Nanobody design against a YegP family protein

The target is a YegP family protein from Apibacter.

Target sequence: MKHSNNIEKFYFEIYKDEDDVSSSNDRFYFKLKDEDGNSYIRSRPHIHKTNCLKELKSVLRNSKNRERFIIEQPFDNTWRVYLKAGNGEKIANSPCFGTEKDAKNFIKDLKSLSLETLVIDKTE

Starting nanobody, numbered sequentially along the chain: QVQLQESGGGLVQAGGSLRLSCAASGRTFSIKRMGWFRQAPGTEREFVAAISRRGGSTYYADSVKGRFTISIDKAKNTVYLQMNSLKPEDTAVYYCAAFKNYIISRSAAYWGQGTQVTVSS

Predicted structure:
Amino acid sequence: MKHSNNIEKFYFEIYKDEDDVSSSNDRFYFKLKDEDGNSYIRSRPHIHKTNCLKELKSVLRNSKNRERFIIEQPFDNTWRVYLKAGNGEKIANSPCFGTEKDAKNFIKDLKSLSLETLVIDKTE
Amino acid sequence: QVQLQESGGGLVQAGGSLRLSCAASGRTFSIKRMGWFRQAPGTEREFVAAISRRGGSTYYADSVKGRFTISIDKAKNTVYLQMNSLKPEDTAVYYCAAFKNYIISRSAAYWGQGTQVTVSS
């Protein structure tokens, strides 16, 4: 399917908070982006980069299991996807989609993520 | 332990094309990712393109998207960078890099010696 070719062009970025004050309180994040720069999956903040990377690996594992995705409708005509780990914790969320169908298609596209998905570390 | 040998650099006119190769030898079983960086005089080494060892995922710097294509021949442990529509700004020493994990950064486990690419206007 042509959609699998689109997800093959997706990559993760690891980045710090853009706040340029003190580096001692930097927060590490990851996000999934397409080649046009759109963001799809964003992590919660992490004080240590090693924990950020551990959670990224958790996203890769859990994205293979359809049951770990939750679709919610926080507003009229607005849909959001959450990904849960095996312990029930939400480990990532999507931006909002205009339709439930788009949210479901996004979940379907995430099945192709794997340890082969590129990760670019912008913090180094 | 792992040796990276670049080839294919040279002088080319703006608008031209060039193909770089990077052959990996030694203990290559540990390599997970390969890529290309470049460095012009007086600048930091900058990321150009990367590919997963299995060849299914690629990533490009914004400055080269649509013009450069990275590929890999797994049987030969060789990575290629096809550079089209070259500009004088592409002039740099191009370095092959190899990574032992899935994360790509300027902290590669192995670097090649570099190959000069010069694009004349």
């Amino acid at each position: 399917m042509k959609h699998s070719n689109n997800i093959e062009k997706f990559y993760f970025e690891i980045y710090k908070d853009e706040d340029d004050v003190s580096s001692s309180n930097d927060r590490f994040y990851f996000k999934l982006k397409d080649e046009d720069g759109n963001s799809y999956i964003r992590s919660r903040p992490h004080i240590h980069k090693t924990n950020c990377l551990k959670e990224l690996k958790s996203v890769l594992r859990n994205s293979k299991n359809r049951e770990r995705f939750i679709i919610e409708q926080p507003f009229d005509n607005t849909w959001r996807v959450y990904l849960k780990a095996g312990n029930g914790e939400k480990i990532a969320n999507s931006p909002c989609f205009g339709t439930e169908k788009d949210a479901k298609n996004f979940i379907k596209d995430l099945k192709s993520l794997s340890l082969e998905t590129l990760v670019i570390d912008k913090t180094e | 332990q792992v040796q990276l040998q670049e080839s294919g650099g040279g002088l080319v006119q703006a608008g031209g094309s060039l193909r770089l190769s990077c052959a990996a030898s030694g203990r290559t079983f540990s390599i997970k990712r390969m890529g290309w960086f470049r460095q012009a005089p007086g600048t930091e080494r900058e990321f150009v393109a990367a590919i997963s060892r299995r060849g299914g995922s690629t990533y490009y710097a914004d400055s080269v998207k649509g013009r450069f294509t990275i590929s890999i021949d797994k049987a030969k442990n060789t990575v290629y960078l096809q550079m089209n529509s070259l500009k004088p700004e592409d002039t740099a020493v191009y370095y092959c890099a190899a990574f032992k994990n899935y994360i790509i950064s300027r902290s590669a486990a192995y670097w090649g010696q570099g190959t000069q690419v010069t694009v004349s206007s």

All structures and binding outcomes here are computed predictions, with no experimental measurement behind them.

The first variant makes the swaps Arg33→Phe in CDR1, Ser52→Lys in CDR2 and Tyr102→Phe in CDR3, and is predicted to strengthen binding greatly. Phe33 gives up arginine's backbone hydrogen bonds but stays against target Leu118, a natural nonpolar partner. Where Ser52 hydrogen-bonded to target Glu116, the longer, positive lysine forms salt bridges with Glu8 and Glu116. Residue 102 leaves target Lys57 to rest on Glu116 and pairs its backbone with Val119, while binder Arg54 and Ser57 lose their former contacts. No swap can be credited alone, but together they become the parent, the design on which further swaps are made.

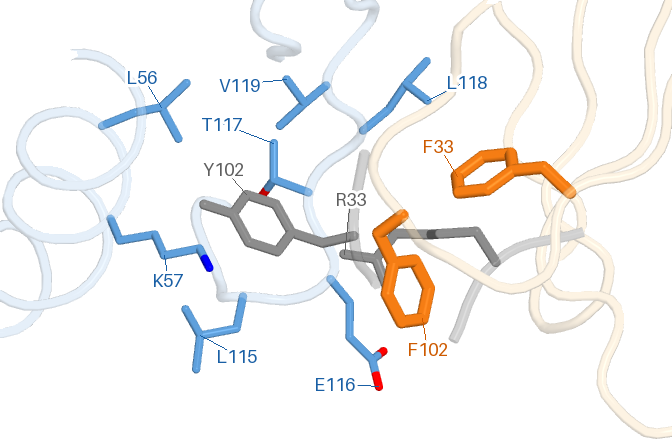
Tyr102→Phe and Arg33→Phe near target Lys57, Glu116, Leu118 and Val119, with old side chains gray, new ones orange and target residues blue. In every panel, a dashed line is a polar contact in that particular model; a bond that most other predictions lack is treated as absent in the text.

Next come Ser105→Thr, Arg106→Tyr and Ser107→Asp, all in CDR3. Predicted binding weakens sharply, and the model cannot place the nanobody reliably. In the parent, all three residues touch Glu124, the target's last residue, with Arg106 and Ser107 hydrogen-bonding to it. Removing a positive charge and adding a negative one plausibly suits this acidic tail poorly.

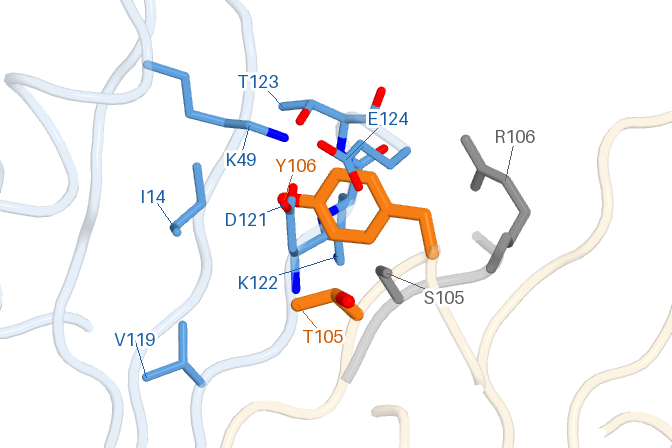
Arg106→Tyr and Ser105→Thr, overlaid on the parent's pose near target Asp121 and Glu124.

Combining Phe33→Val, Ile104→Thr and Ser107→Asp is also predicted to weaken binding greatly. The parent's Phe33 and Ile104 both touch target Leu118, and Ile104 also meets Ile120. Valine and threonine offer less nonpolar surface, and aspartate again brings like charge toward Glu124. These remain inferences, since the variant has no trustworthy docked structure.

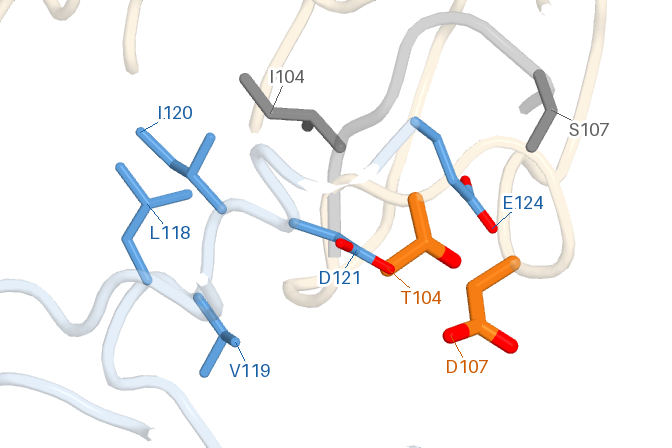
Ile104→Thr and Ser107→Asp beside target Leu118, Ile120 and Glu124.

With Phe102→Leu, Ser105→Thr and Ser107→Asn, the prediction is for much weaker binding, with the placement again uncertain. Leucine lacks the flat ring that lies against target Glu116, and both serines beside Glu124 grow larger. No charge changes here, so shape may matter too.

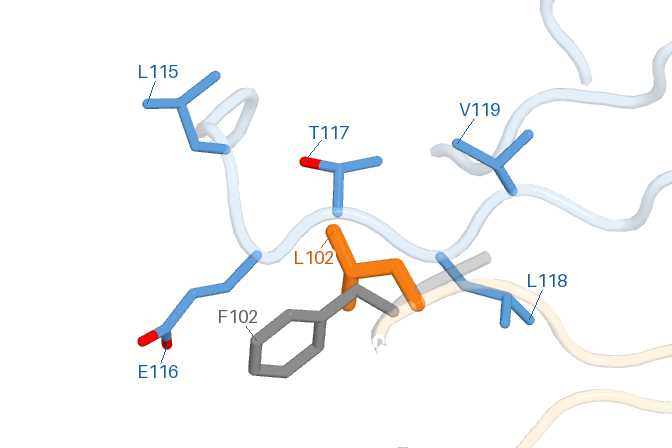
Phe102→Leu, superimposed on the parent's pose near target Glu116 and Val119.

The pair Ser57→Gly in CDR2 and Ser105→Tyr is predicted to weaken binding severely, leaving no dependable binding arrangement. The parent's Ser57 only grazes target Glu8, whereas Ser105 sits against Asp121 and Glu124. A tyrosine ring could crowd that acidic pair, though glycine might also loosen CDR2.

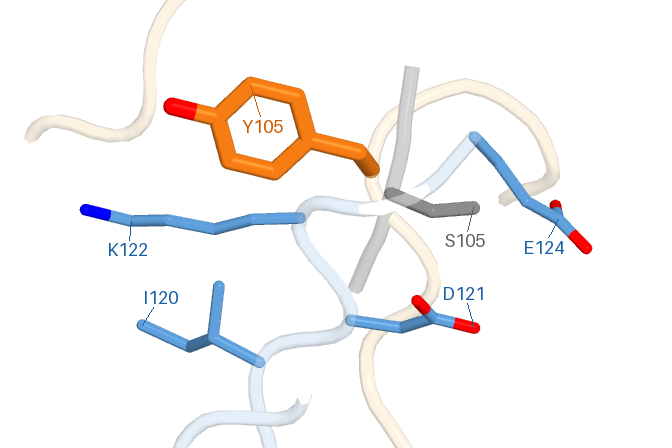
Ser105→Tyr next to target Asp121 and Glu124.

Swapping Ile104→Met and Arg106→Gly brings a large predicted loss of binding. In the parent, the backbone of Ile104 hydrogen-bonds to target Val119 and Asp121, like a neighboring strand in a sheet, and Arg106 continues the backbone pairing at Glu124. Branched isoleucine favors such an extended shape, which methionine and especially glycine may support less well. The model finds no convincing complex to confirm this.

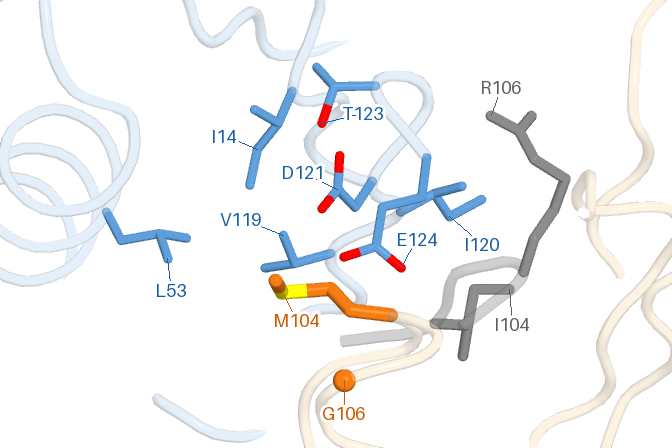
Ile104→Met and Arg106→Gly along target Val119, Ile120, Asp121 and Glu124.

The variant with Ile104→Ala, Arg106→Lys and Ser107→Gly is predicted to bind far more weakly and cannot be docked with confidence. Lysine preserves the positive charge near target Glu124. Alanine, however, removes most of the side chain that meets Leu118 and Ile120, and glycine removes a hydroxyl suited to bonding with Glu124. Either loss could contribute.

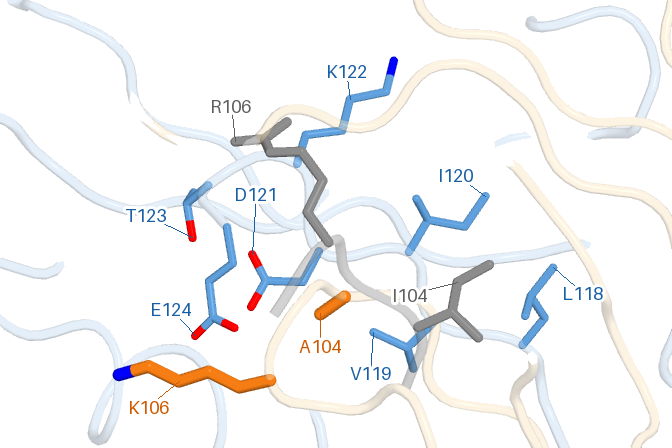
Ile104→Ala and Arg106→Lys near target Leu118, Ile120 and Glu124.

Phe102→Lys, Ile103→Tyr and Ile104→Ala together are predicted to weaken binding greatly, and the nanobody shifts on the target. Lys102 adds a hydrogen bond to the backbone of target Leu115. Tyr103 keeps isoleucine's contact with Val119 while reaching Leu53 and hydrogen-bonding to Asp121. Ala104 retains the backbone pairing but loses Leu118 and Ile120. Elsewhere, binder Phe47 and Thr58 gain contacts, while Lys52 loses its salt bridge to Glu8 and Lys65 its bond to Glu35. The additions apparently do not repay the losses.

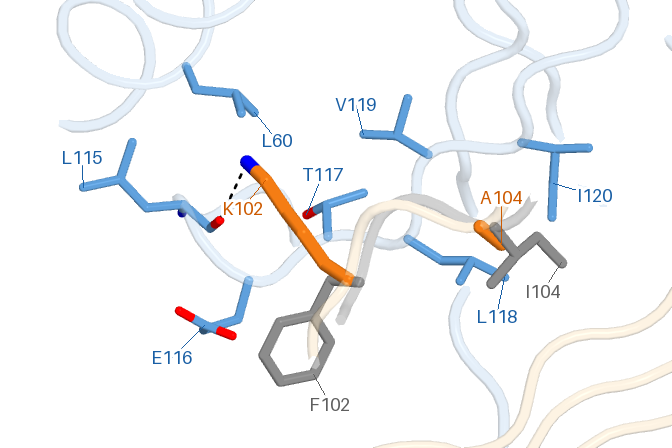
Phe102→Lys and Ile104→Ala alongside target Leu115, Glu116, Leu118 and Ile120.

For Ser57→Ile, Arg106→Lys and Ser107→Thr, predicted binding is much weaker. Lys106 and Thr107 still hydrogen-bond to target Glu124, much as their predecessors do. Ile57 presses against Glu8, which serine only brushes, and binder Lys52 loses its salt bridge to that glutamate. A nonpolar neighbor may disturb the charge pair, although the contacts do not clearly explain so large a drop.

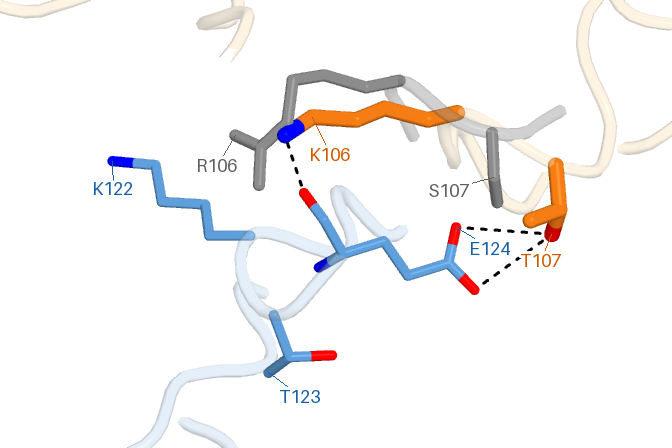
Arg106→Lys and Ser107→Thr by target Lys122, Thr123 and Glu124.

Another variant joins Tyr59→Phe in CDR2 with Ser105→Arg and Arg106→His. It is predicted to weaken binding greatly, and its position on the target is unresolved. Phenylalanine keeps the ring that meets target Tyr11 and Leu118 but cannot supply tyrosine's hydrogen bond to Glu8. The other swaps move the positive charge one place along CDR3 and replace a small serine with a bulky residue, which may fit the acidic tail badly.

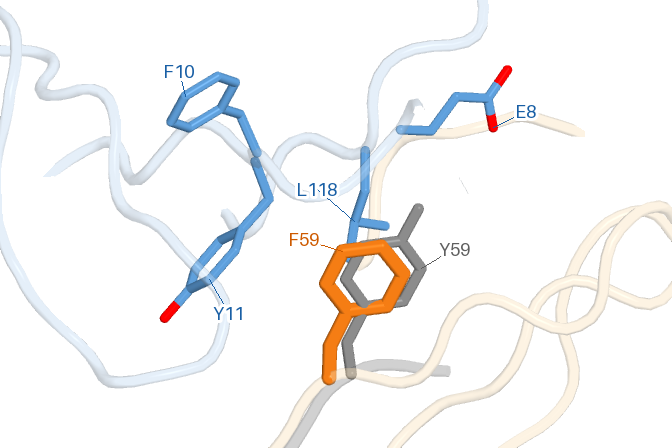
Tyr59→Phe among target Glu8, Phe10, Tyr11 and Leu118.

The swaps Phe33→Tyr, Lys52→Ser and Phe102→His cause a steep fall in predicted binding, and no credible complex emerges. Restoring Ser52 removes the charge that pairs with target Glu8 and Glu116, while the rings facing Leu118 and Glu116 become more polar. The lost salt bridges are a plausible cause, but they are not tested separately.

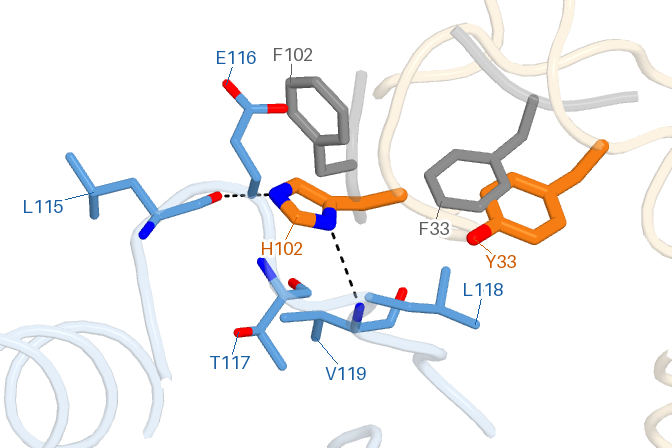
Phe102→His and Phe33→Tyr near target Glu116, Leu118 and Val119.

Lys52→Arg, together with Ala108→Ser in CDR3, is predicted to strengthen binding. Like lysine, arginine forms a salt bridge with target Glu8 and a hydrogen bond to the backbone of Glu116. It gives up the Glu116 salt bridge but lies closely against Glu8, perhaps helped by its broad, flat charged group. Binder Lys65 also gains contact with target Asp36. Residue 108 has no persistent target contact in either form, so arginine is the likelier contributor, though this is unproven. Both swaps pass into the new parent.

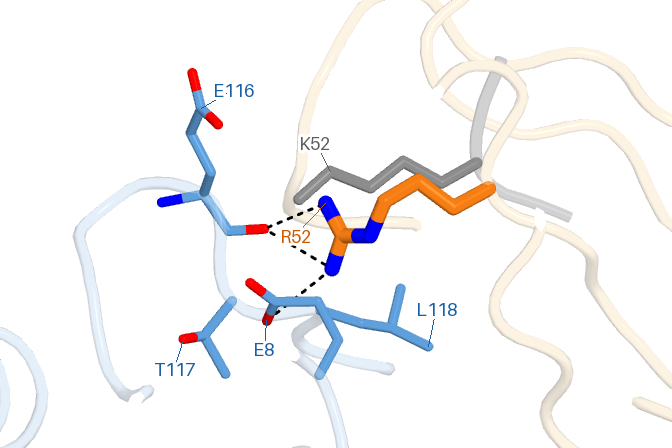
Lys52→Arg near target Glu8 and Glu116.

On this parent, Phe33→Tyr and Tyr59→Leu are predicted to weaken binding. Tyr33 keeps target Leu118 and adds a hydrogen bond to Glu8. Leu59 keeps Tyr11 and Leu118 and reaches Ile120, but loses tyrosine's bond to the Glu8 backbone. Binder Thr58 and Ser105 gain hydrogen bonds, whereas the framework loses its contacts from Phe47 to Ile120, Asp62 to target Lys33, and Lys65 to Asp36. Those losses may outweigh the gains.

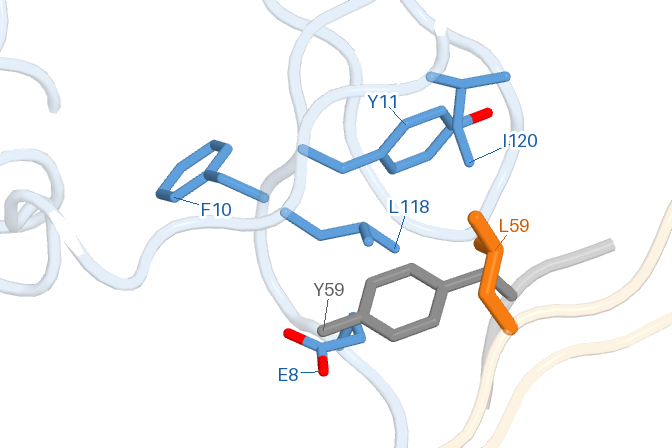
Tyr59→Leu beside target Glu8, Tyr11, Leu118 and Ile120.

Pairing Arg52→Val with Tyr59→Phe weakens predicted binding drastically, and the model settles on no reliable placement. Valine cannot reproduce arginine's salt bridge to target Glu8 or its bond to the Glu116 backbone, and phenylalanine lacks the hydroxyl that meets the Glu8 backbone. CDR2 thus probably loses its polar hold on this region.

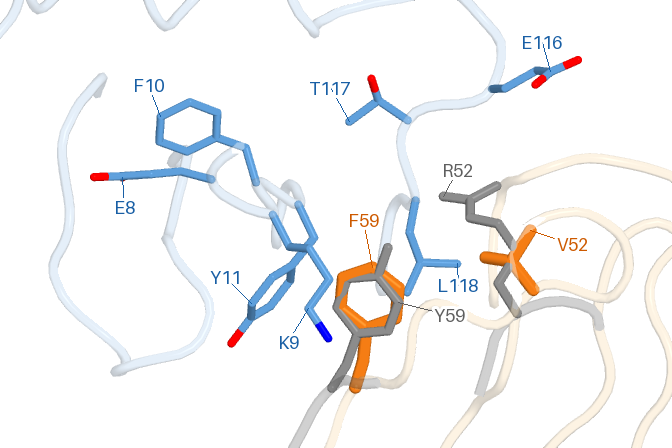
Tyr59→Phe and Arg52→Val near target Glu8, Tyr11 and Glu116.

With Phe33→Trp, Ser57→Asn and Ile103→Val, the nanobody is predicted to bind more weakly, in a shifted position. Trp33 and Val103 keep their contacts with target Leu118 and Val119, and Asn57 adds a hydrogen bond to Glu8. Arg52 trades its bond to the Glu116 backbone for a salt bridge, and Tyr59 reaches Ile120. Binder Phe47 loses Ile120, however, and Asp62 again parts from target Lys33, suggesting that local gains come at the expense of the framework's fit.

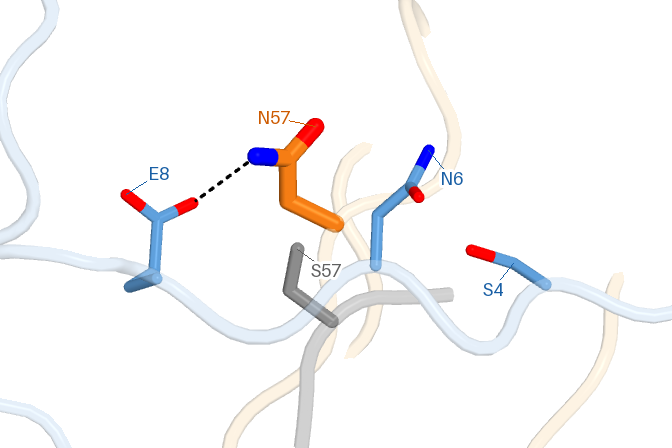
Ser57→Asn near target Ser4, Asn6 and Glu8.

The best design overall is the parent carrying Arg33→Phe, Ser52→Arg, Tyr102→Phe and Ala108→Ser. It is predicted to bind far more strongly than the starting nanobody, with a confidently modelled interface.

Final sequence: QVQLQESGGGLVQAGGSLRLSCAASGRTFSIKFMGWFRQAPGTEREFVAAIRRRGGSTYYADSVKGRFTISIDKAKNTVYLQMNSLKPEDTAVYYCAAFKNFIISRSSAYWGQGTQVTVSS

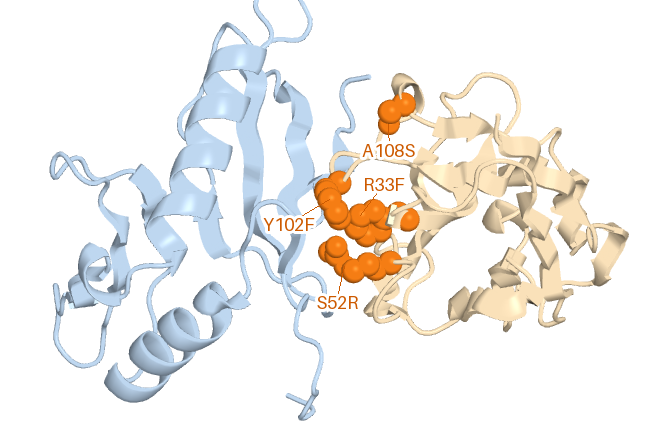
The final complex, with the target pale blue, the binder pale orange and side chains that differ from the start as orange spheres.

Because every variant combines swaps, the preferences at individual positions are tentative. The predictions favor a CDR3 that pairs its backbone with target Val119, Asp121 and Glu124. Along it, they favor Phe102 against Glu116 and isoleucines at 103 and 104 against Leu118, Val119 and Ile120, followed by small serines at 105 and 107 flanking Arg106 at the acidic tail.

Outside CDR3, the predictions favor phenylalanine at 33 against target Leu118 and a long, positive side chain at 52, preferably arginine, reaching Glu8 and Glu116. Beside these belong a small serine at 57 and tyrosine at 59, whose ring meets Tyr11 and Leu118 while its hydroxyl bonds to Glu8. Framework residues Phe47, Asp62 and Lys65 complete the interface at target Ile120, Lys33, Glu35 and Asp36.

The changes to avoid, on these predictions, are removing the charge at 52 or the tyrosine at 59, replacing Ile104, placing acidic or bulkier residues at the serines near Glu124, and adding hydrogen bonds at the cost of the framework's contacts.